The binder covers a patch of loops and a neighbouring helix on a winged helix-turn-helix domain-containing protein from Enterobacteriaceae. This surface mixes charged side chains with nonpolar ones.

Target sequence: MVFVIDNRVFYRSEDGAIWPSGDEGSTVILTLTMNRLLTCLLEKHGQVLTRNELLDNVWDAHGLRSSSHTLNKYISELRKHFVQFGITDECITTVPRVGFMFNSDIDVRDITESTIADGRLKEDEESERLC

Starting minibinder, 71 residues: MKKSKKKMSRREGLKIGLRFLKEVKKKGKGKDKEEIVFLATRKLVKFFRENDVELSSEDLRFYRREFYKAL

Structure prediction before any mutation:
């Protein structure tokens, strides 16, 4: 999936790349766990995700040890990345004693489908091709 | 000034990607399939960037599907 955040930051979930529009040289590469966490928040943009939901989906479902301390650390790191790209650290909002939300006031668009719109020729005839 | 990026067929890109997948799988004993695919995808994107090869999100999704089939 590819997201545009606050109309100025791109996030590609396939390799964990996040970069500011017009400056791919400043790309930050997320770890898989950070990638899972950010994708989870963005897919549920504007919804409060409980700590248990995040720990279950990002860590436990993948056989990883989890703790609220680890979750807090990862949230803090994500905020730092967004601040570096000029997005407020409130883009990931703490809801006390409940969990976290990707702020509903920050625009988030999934542009994955726009990059494969009609008219793009597919190159999946690999039985015939050798380049 | 941005020069024209090289174009690479999906077949050729897949050959390179599957080589990375094999390397990651060998080193990643005990890692789940998603982690192996994620790391192989990162290697492939890095390769394309370093060699000025054009990469679309559609091609990347294709490579990831083929990576899962190969595991």
């Amino acid at each position: 999936m590819v997201f545009v955040i606050d109309n100025r930051v791109f996030y590609r979930s396939e390799d964990g790349a996040i970069w500011p529009s017009g400056d791919e040289g400043s790309t930050v590469i997320l770890t898989l766990t950070m990638n899972r966490l950010l994708t989870c928040l963005l897919e549920k943009h504007g919804q409060v995700l409980t700590r248990n939901e995040l720990l279950d989906n990002v860590w436990d479902a993948h056989g990883l040890r989890s703790s609220s301390h680890t979750l807090n650390k990862y949230i803090s790191e994500l905020r730092k990345h967004f601040v570096q790209f000029g997005i407020t650290d409130e883009c990931i909002t703490t809801v006390p004693r409940v969990g976290f939300m990707f702020n509903s006031d920050i625009d988030v668009r999934d542009i994955t489908e726009s990059t494969i719109a009609d008219g793009r020729l597919k190159e999946d005839e690999e039985s015939e091709r050798l380049c | 000034m941005k020069k024209s990026k090289k174009k690479m067929s999906r077949r050729e890109g897949l050959k390179i990607g599957l080589r990375f997948l094999k390397e990651v799988k060998k080193k990643g004993k005990g890692k789940d399939k998603e982690e192996i695919v994620f790391l192989a995808t990162r290697k492939l994107v890095k390769f394309f960037r370093e060699n000025d090869v054009e990469l679309s999100s559609e091609d990347l999704r294709f490579y990831r599907r083929e990576f899962y089939k190969a595991l």

At the outset, binder helix 2 rests F38 between the target's E14–G16 turn and its T31, L32 and N35, while helix 3 meets target R12, E14 and T112. Every complex here is modelled, and every outcome is a prediction rather than a measurement. Each variant is compared with the parent sequence, the best design up to that point, and only improvements are carried forward.

R49M is predicted to diminish binding. The arginine, in helix 2, has no steady partner on the target, yet with methionine the binder finds no reliable placement. The contacts do not explain the loss.

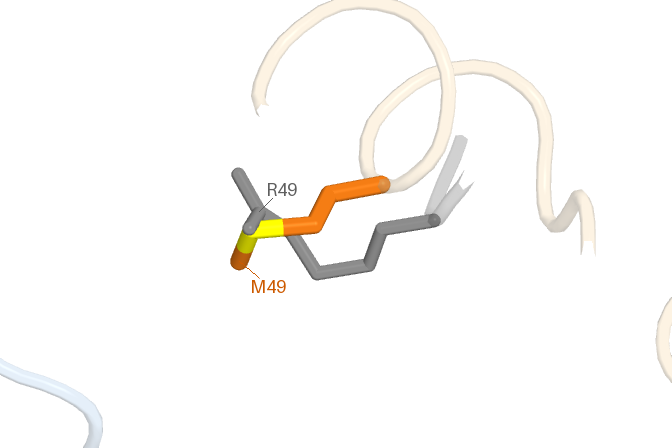
R49M is shown with the old side chain gray and the new one orange; target residues, blue in close-ups, are too distant to appear. In every panel, a dashed line is a polar contact in that particular model; some don't hold up in repeat predictions, and the text doesn't count them.

L60F is predicted to be tolerated, without gain. The leucine in helix 3 lies against target R12 and E14, and the larger ring also reaches D15. Meanwhile the binder shifts and its D32 loses a salt bridge to target R36, which may offset the added contact.

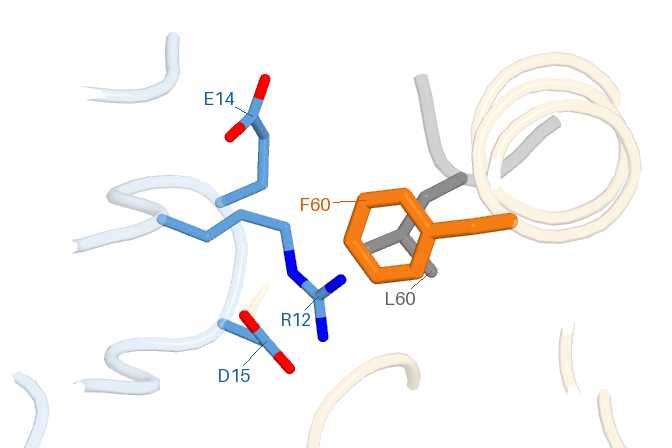
L60F is shown beside target R12, E14 and D15.

R42Q is predicted to boost binding greatly. Like the arginine, glutamine lies against target D15 and I29, but it also hydrogen-bonds to the backbone of D15 and L30. An amide can both donate and accept hydrogen bonds, which probably suits it to linking these two loops. The binder shifts, its K5 gains a salt bridge to target E24, and this variant becomes the parent sequence.

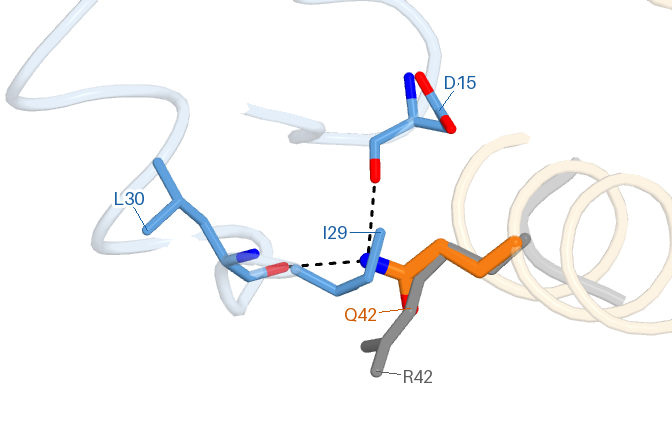
R42Q is shown with target D15, I29 and L30.

With K5R, E35D and L60F together, the modelled interface improves. Binder R5 retains the salt bridge to target E24, D35 stays against target L32 and adds a salt bridge to R36, and F60 extends to target D15. As the binder shifts, its E34 gives up R36 and its V45 draws away from D15. All three replacements are kept, though none can be credited separately.

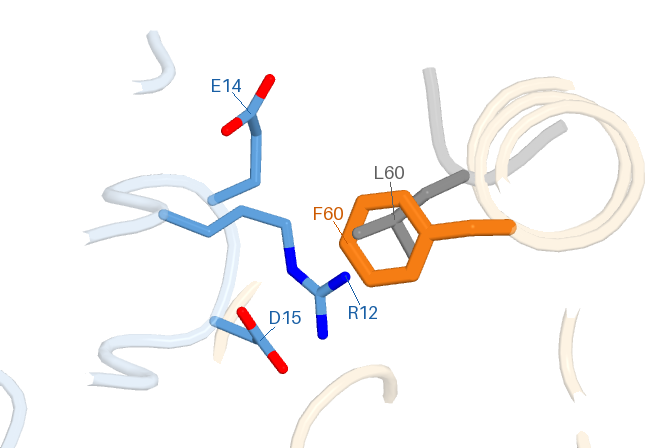
L60F is shown against target R12, E14 and D15.

F38R, T41Y and F60K make a far poorer predicted binder, with no dependable docking. Two rings that lay against the target's E14–D15 loop become flexible cations, and the small threonine beside target D15 becomes bulky. Lost packing and crowding are both plausible causes.

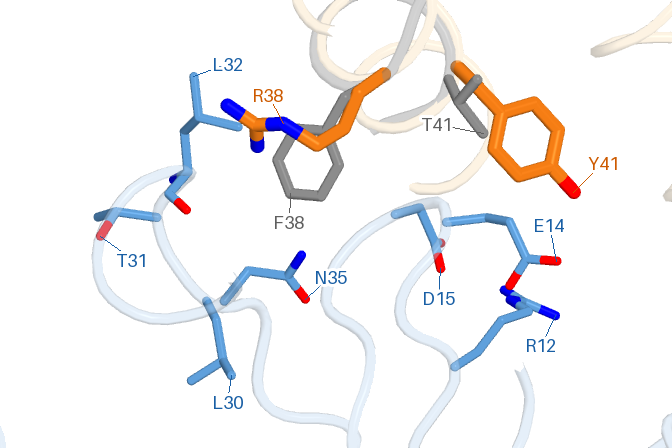
F38R and T41Y are laid onto the parent's pose, near target R12, E14, D15, L32 and N35.

E50K leaves predicted binding about the same. Neither side chain holds a steady contact with the target, which may be why reversing the charge matters little. Binder K46 gains a contact with target I29, to no evident benefit.

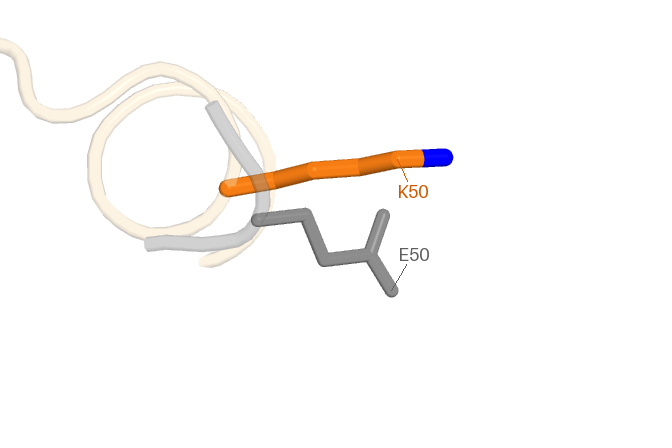
E50K is shown with no target residue close enough to draw.

Q42T is expected to hurt badly. The hydrogen bonds to the backbone of target D15 and L30 disappear, and the binder adopts a different pose, with threonine against target E14. Although polar, threonine is probably too short to span the two loops.

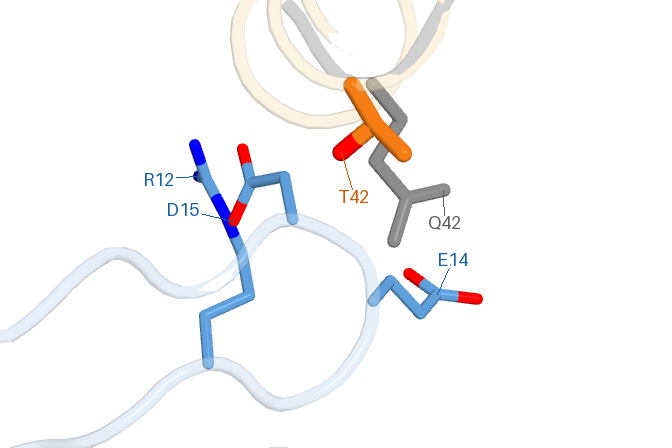
Q42T is shown near target R12, E14 and D15, with the old binder laid onto the new pose.

When D35L, F38E and F60W are combined, the modelled interface deteriorates sharply, leaving no credible pose. Leucine cannot keep the salt bridge to target R36, glutamate puts negative charge where a ring met the target's acidic E14 and D15, and tryptophan needs more room than F60. Any of these could contribute.

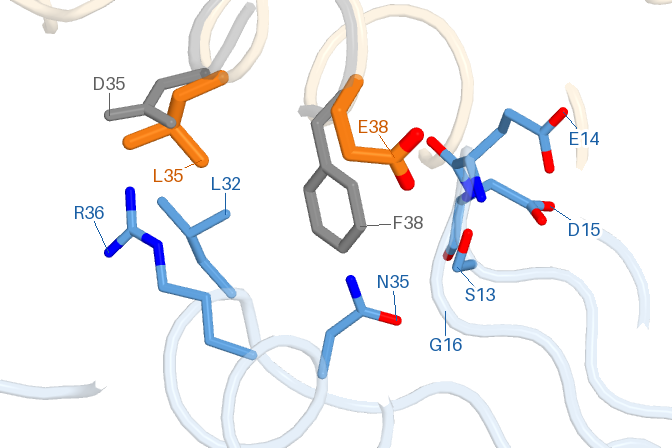
F38E and D35L are laid onto the parent's pose, near target E14, D15, L32 and R36.

R64Q is predicted to be severely damaging. The helix 3 arginine lies along target E14 and hydrogen-bonds to its backbone, whereas glutamine bonds to the backbone of target L30 in a shifted complex. Binder D35 loses target L32 and R36, and binder T41 loses D15, suggesting that the arginine helps hold both helices in register.

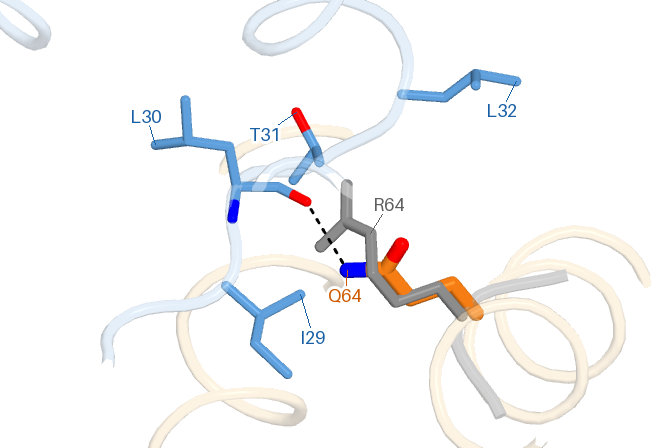
R64Q is shown near target I29, L30, T31 and L32, with the old binder laid onto the new pose.

R64L greatly diminishes predicted binding, and the binder's placement becomes uncertain. Leucine offers nonpolar surface, but its side chain cannot replace the hydrogen bond to target E14.

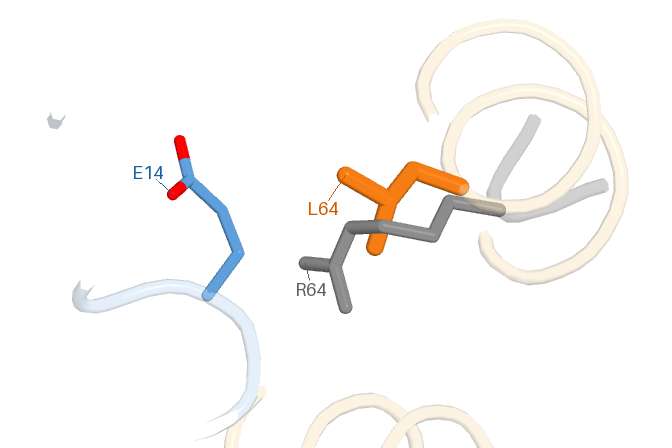
R64L is shown beside target E14.

R64H is a much poorer predicted binder, again without a settled pose. Histidine can donate a hydrogen bond, but it is shorter and mostly neutral. Taken together, the replacements here suggest that the contact with target E14 depends on arginine's reach, its charge, or both.

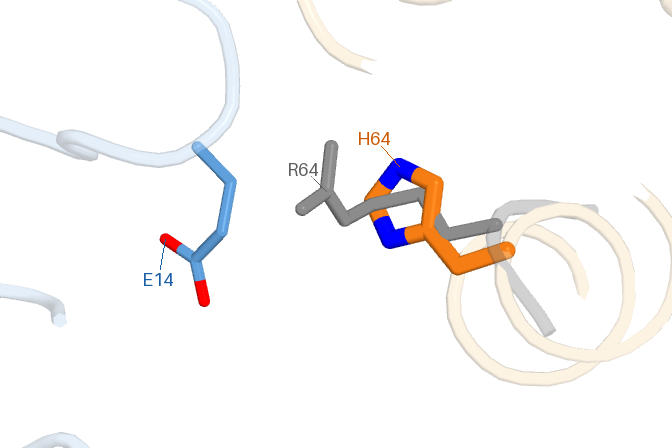
R64H is laid onto the parent's pose beside target E14.

D35E, a return to the starting residue, is predicted to be tolerated. Glutamate keeps the contact with target L32 but loses the salt bridge to R36, and binder R5 parts from target E24. Neither ion pair seems essential, and with no gain D35 stays.

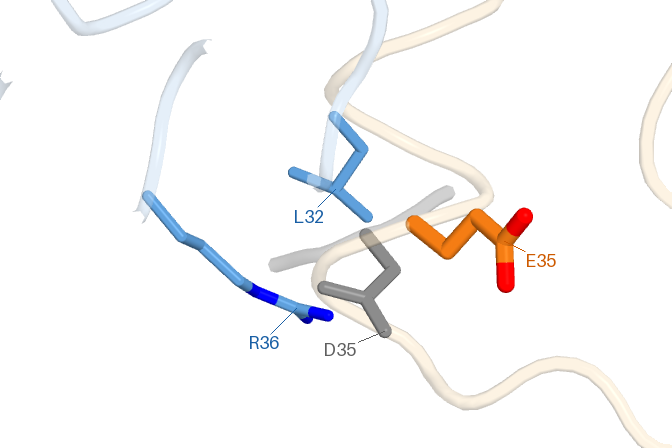
D35E is shown with target L32 and R36.

V45H is predicted to be advantageous. Valine only grazes target R12 and D15, while histidine hydrogen-bonds to both and rests against I29. Its longer, polar side chain appears to suit this charged spot beside helix 2. Elsewhere, binder R5 gains a salt bridge to target D118, K46 meets target I29, and R49 bonds to the backbone of target E24. H45 joins the parent sequence.

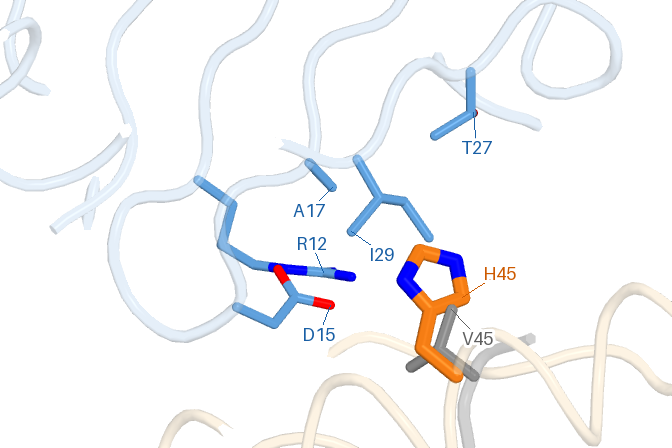
V45H is shown among target R12, D15, A17, T27 and I29.

M8I is expected to hurt binding. Neither residue at this loop position steadily touches the target, but binder R5 loses target D118, Q42 loses its packing against D15, and S57 loses a hydrogen bond to the backbone of target I116. The effect is presumably indirect, and its cause is unclear.

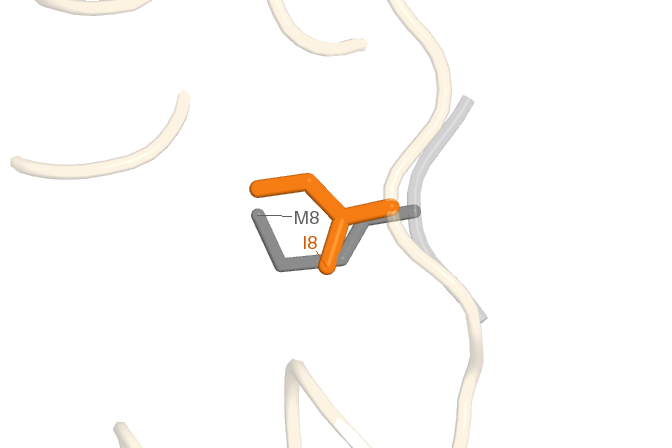
M8I is shown with the old binder laid onto the new pose and no target residue nearby.

F38W, K46N and F60W together are predicted to diminish binding steeply, and no convincing complex forms. Both phenylalanines against target E14 and D15 grow larger, and the lysine that touched target I29 gives way to a shorter residue. The tryptophans may not fit, but their effects cannot be separated from that of K46N.

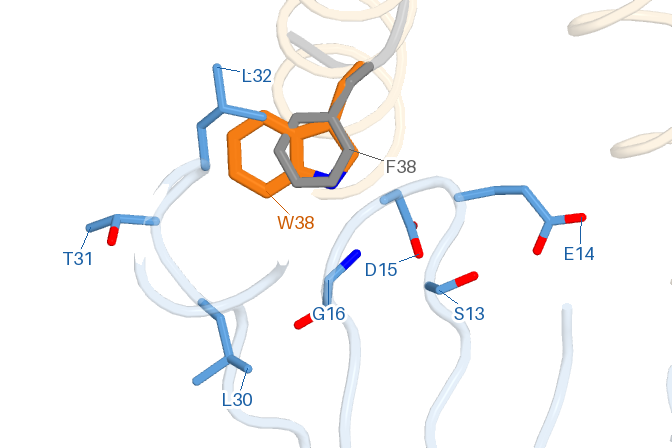
F38W is laid onto the parent's pose, near target E14, D15, G16 and L32.

T41S leaves the modelled interface about as good as before. Threonine rests against target D15, whereas serine only brushes E14 and D15, so the methyl group seems dispensable. Binder R5's bridge to target D118 and Q42's packing against D15 also lapse at little cost.

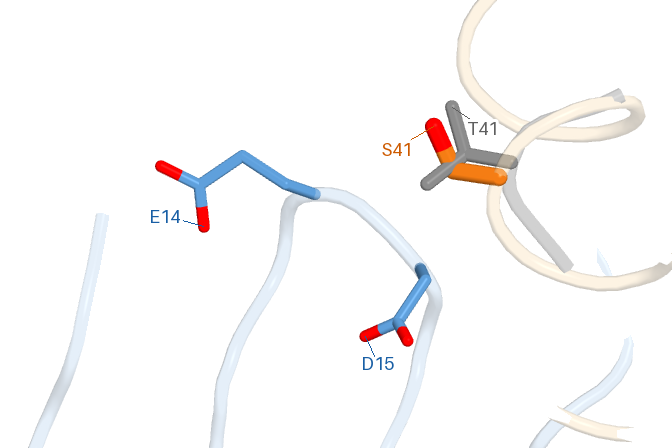
T41S is shown beside target E14 and D15.

M1Q is expected neither to help nor to hurt. The binder's first residue has no lasting target contact in either form, and its R5 again lets go of target D118.

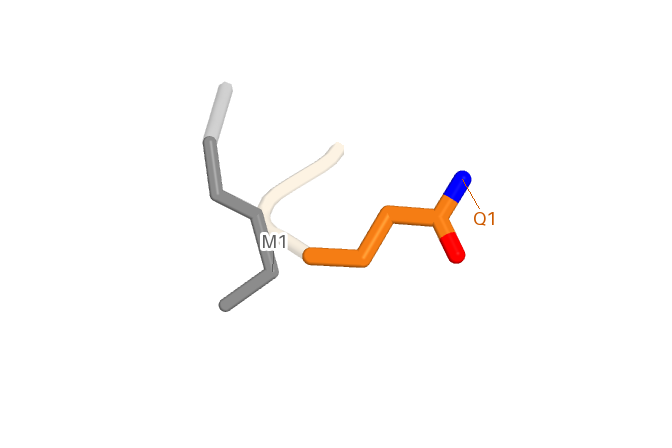
M1Q is shown with the old binder laid onto the new pose and no target residue in range.

S4K is predicted to be neutral. Neither side chain engages the target from this loop. Binder R5's bridge to target D118 and Q42's packing against D15 are lost once more, which suggests that these losses alone do not account for the M8I result.

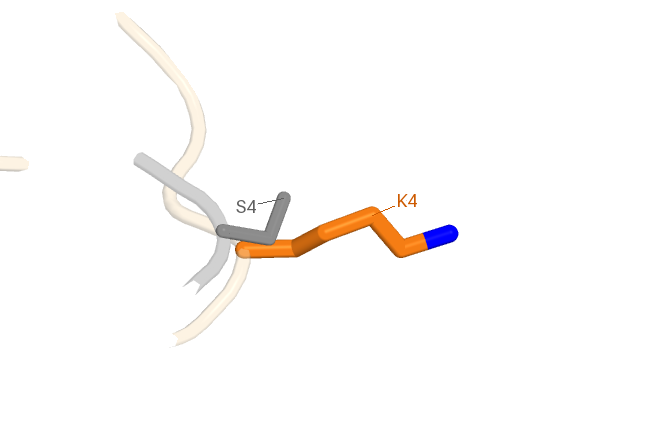
S4K is shown with no target residue near enough to appear.

The best design carries K5R, E35D, R42Q, V45H and L60F, and is a far better predicted binder than the start, with a confidently modelled interface.

Final sequence: MKKSRKKMSRREGLKIGLRFLKEVKKKGKGKDKEDIVFLATQKLHKFFRENDVELSSEDFRFYRREFYKAL

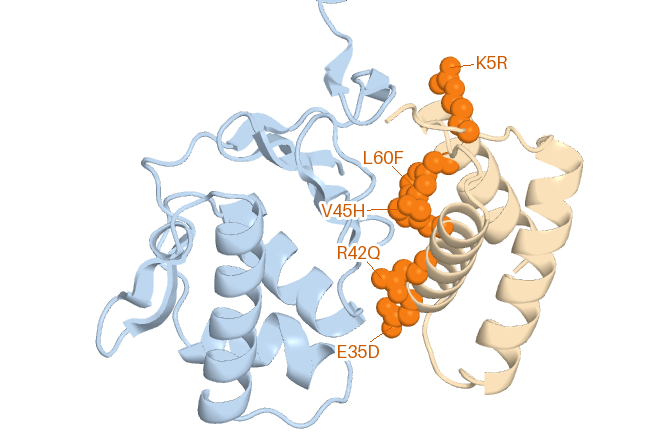
The final complex is shown with the target pale blue, the binder pale orange and the side chains that differ from the start as orange spheres.

The predictions favor a binder that surrounds the target's R12–G16 turn with well-placed hydrogen-bonding groups. On the binder, the clearest preferences are glutamine at 42, linking the backbone of target D15 and L30; histidine at 45, engaging target R12 and D15; and arginine at 64, reaching the backbone of target E14. Phenylalanines at binder positions 38 and 60 supply the packing, although leucine serves about as well at 60 in the starting design, and F38 is replaced only alongside other residues. Either acidic residue suits position 35, and threonine or serine suits 41.

The predictions disfavor shortening Q42 to threonine, exchanging R64 for a shorter side chain, and combinations that put charge or extra bulk at 38 and 60. Binder positions 1, 4 and 50 accept the replacements tried, but M8 and R49 are best retained: a residue with no steady target contact can still matter to predicted binding.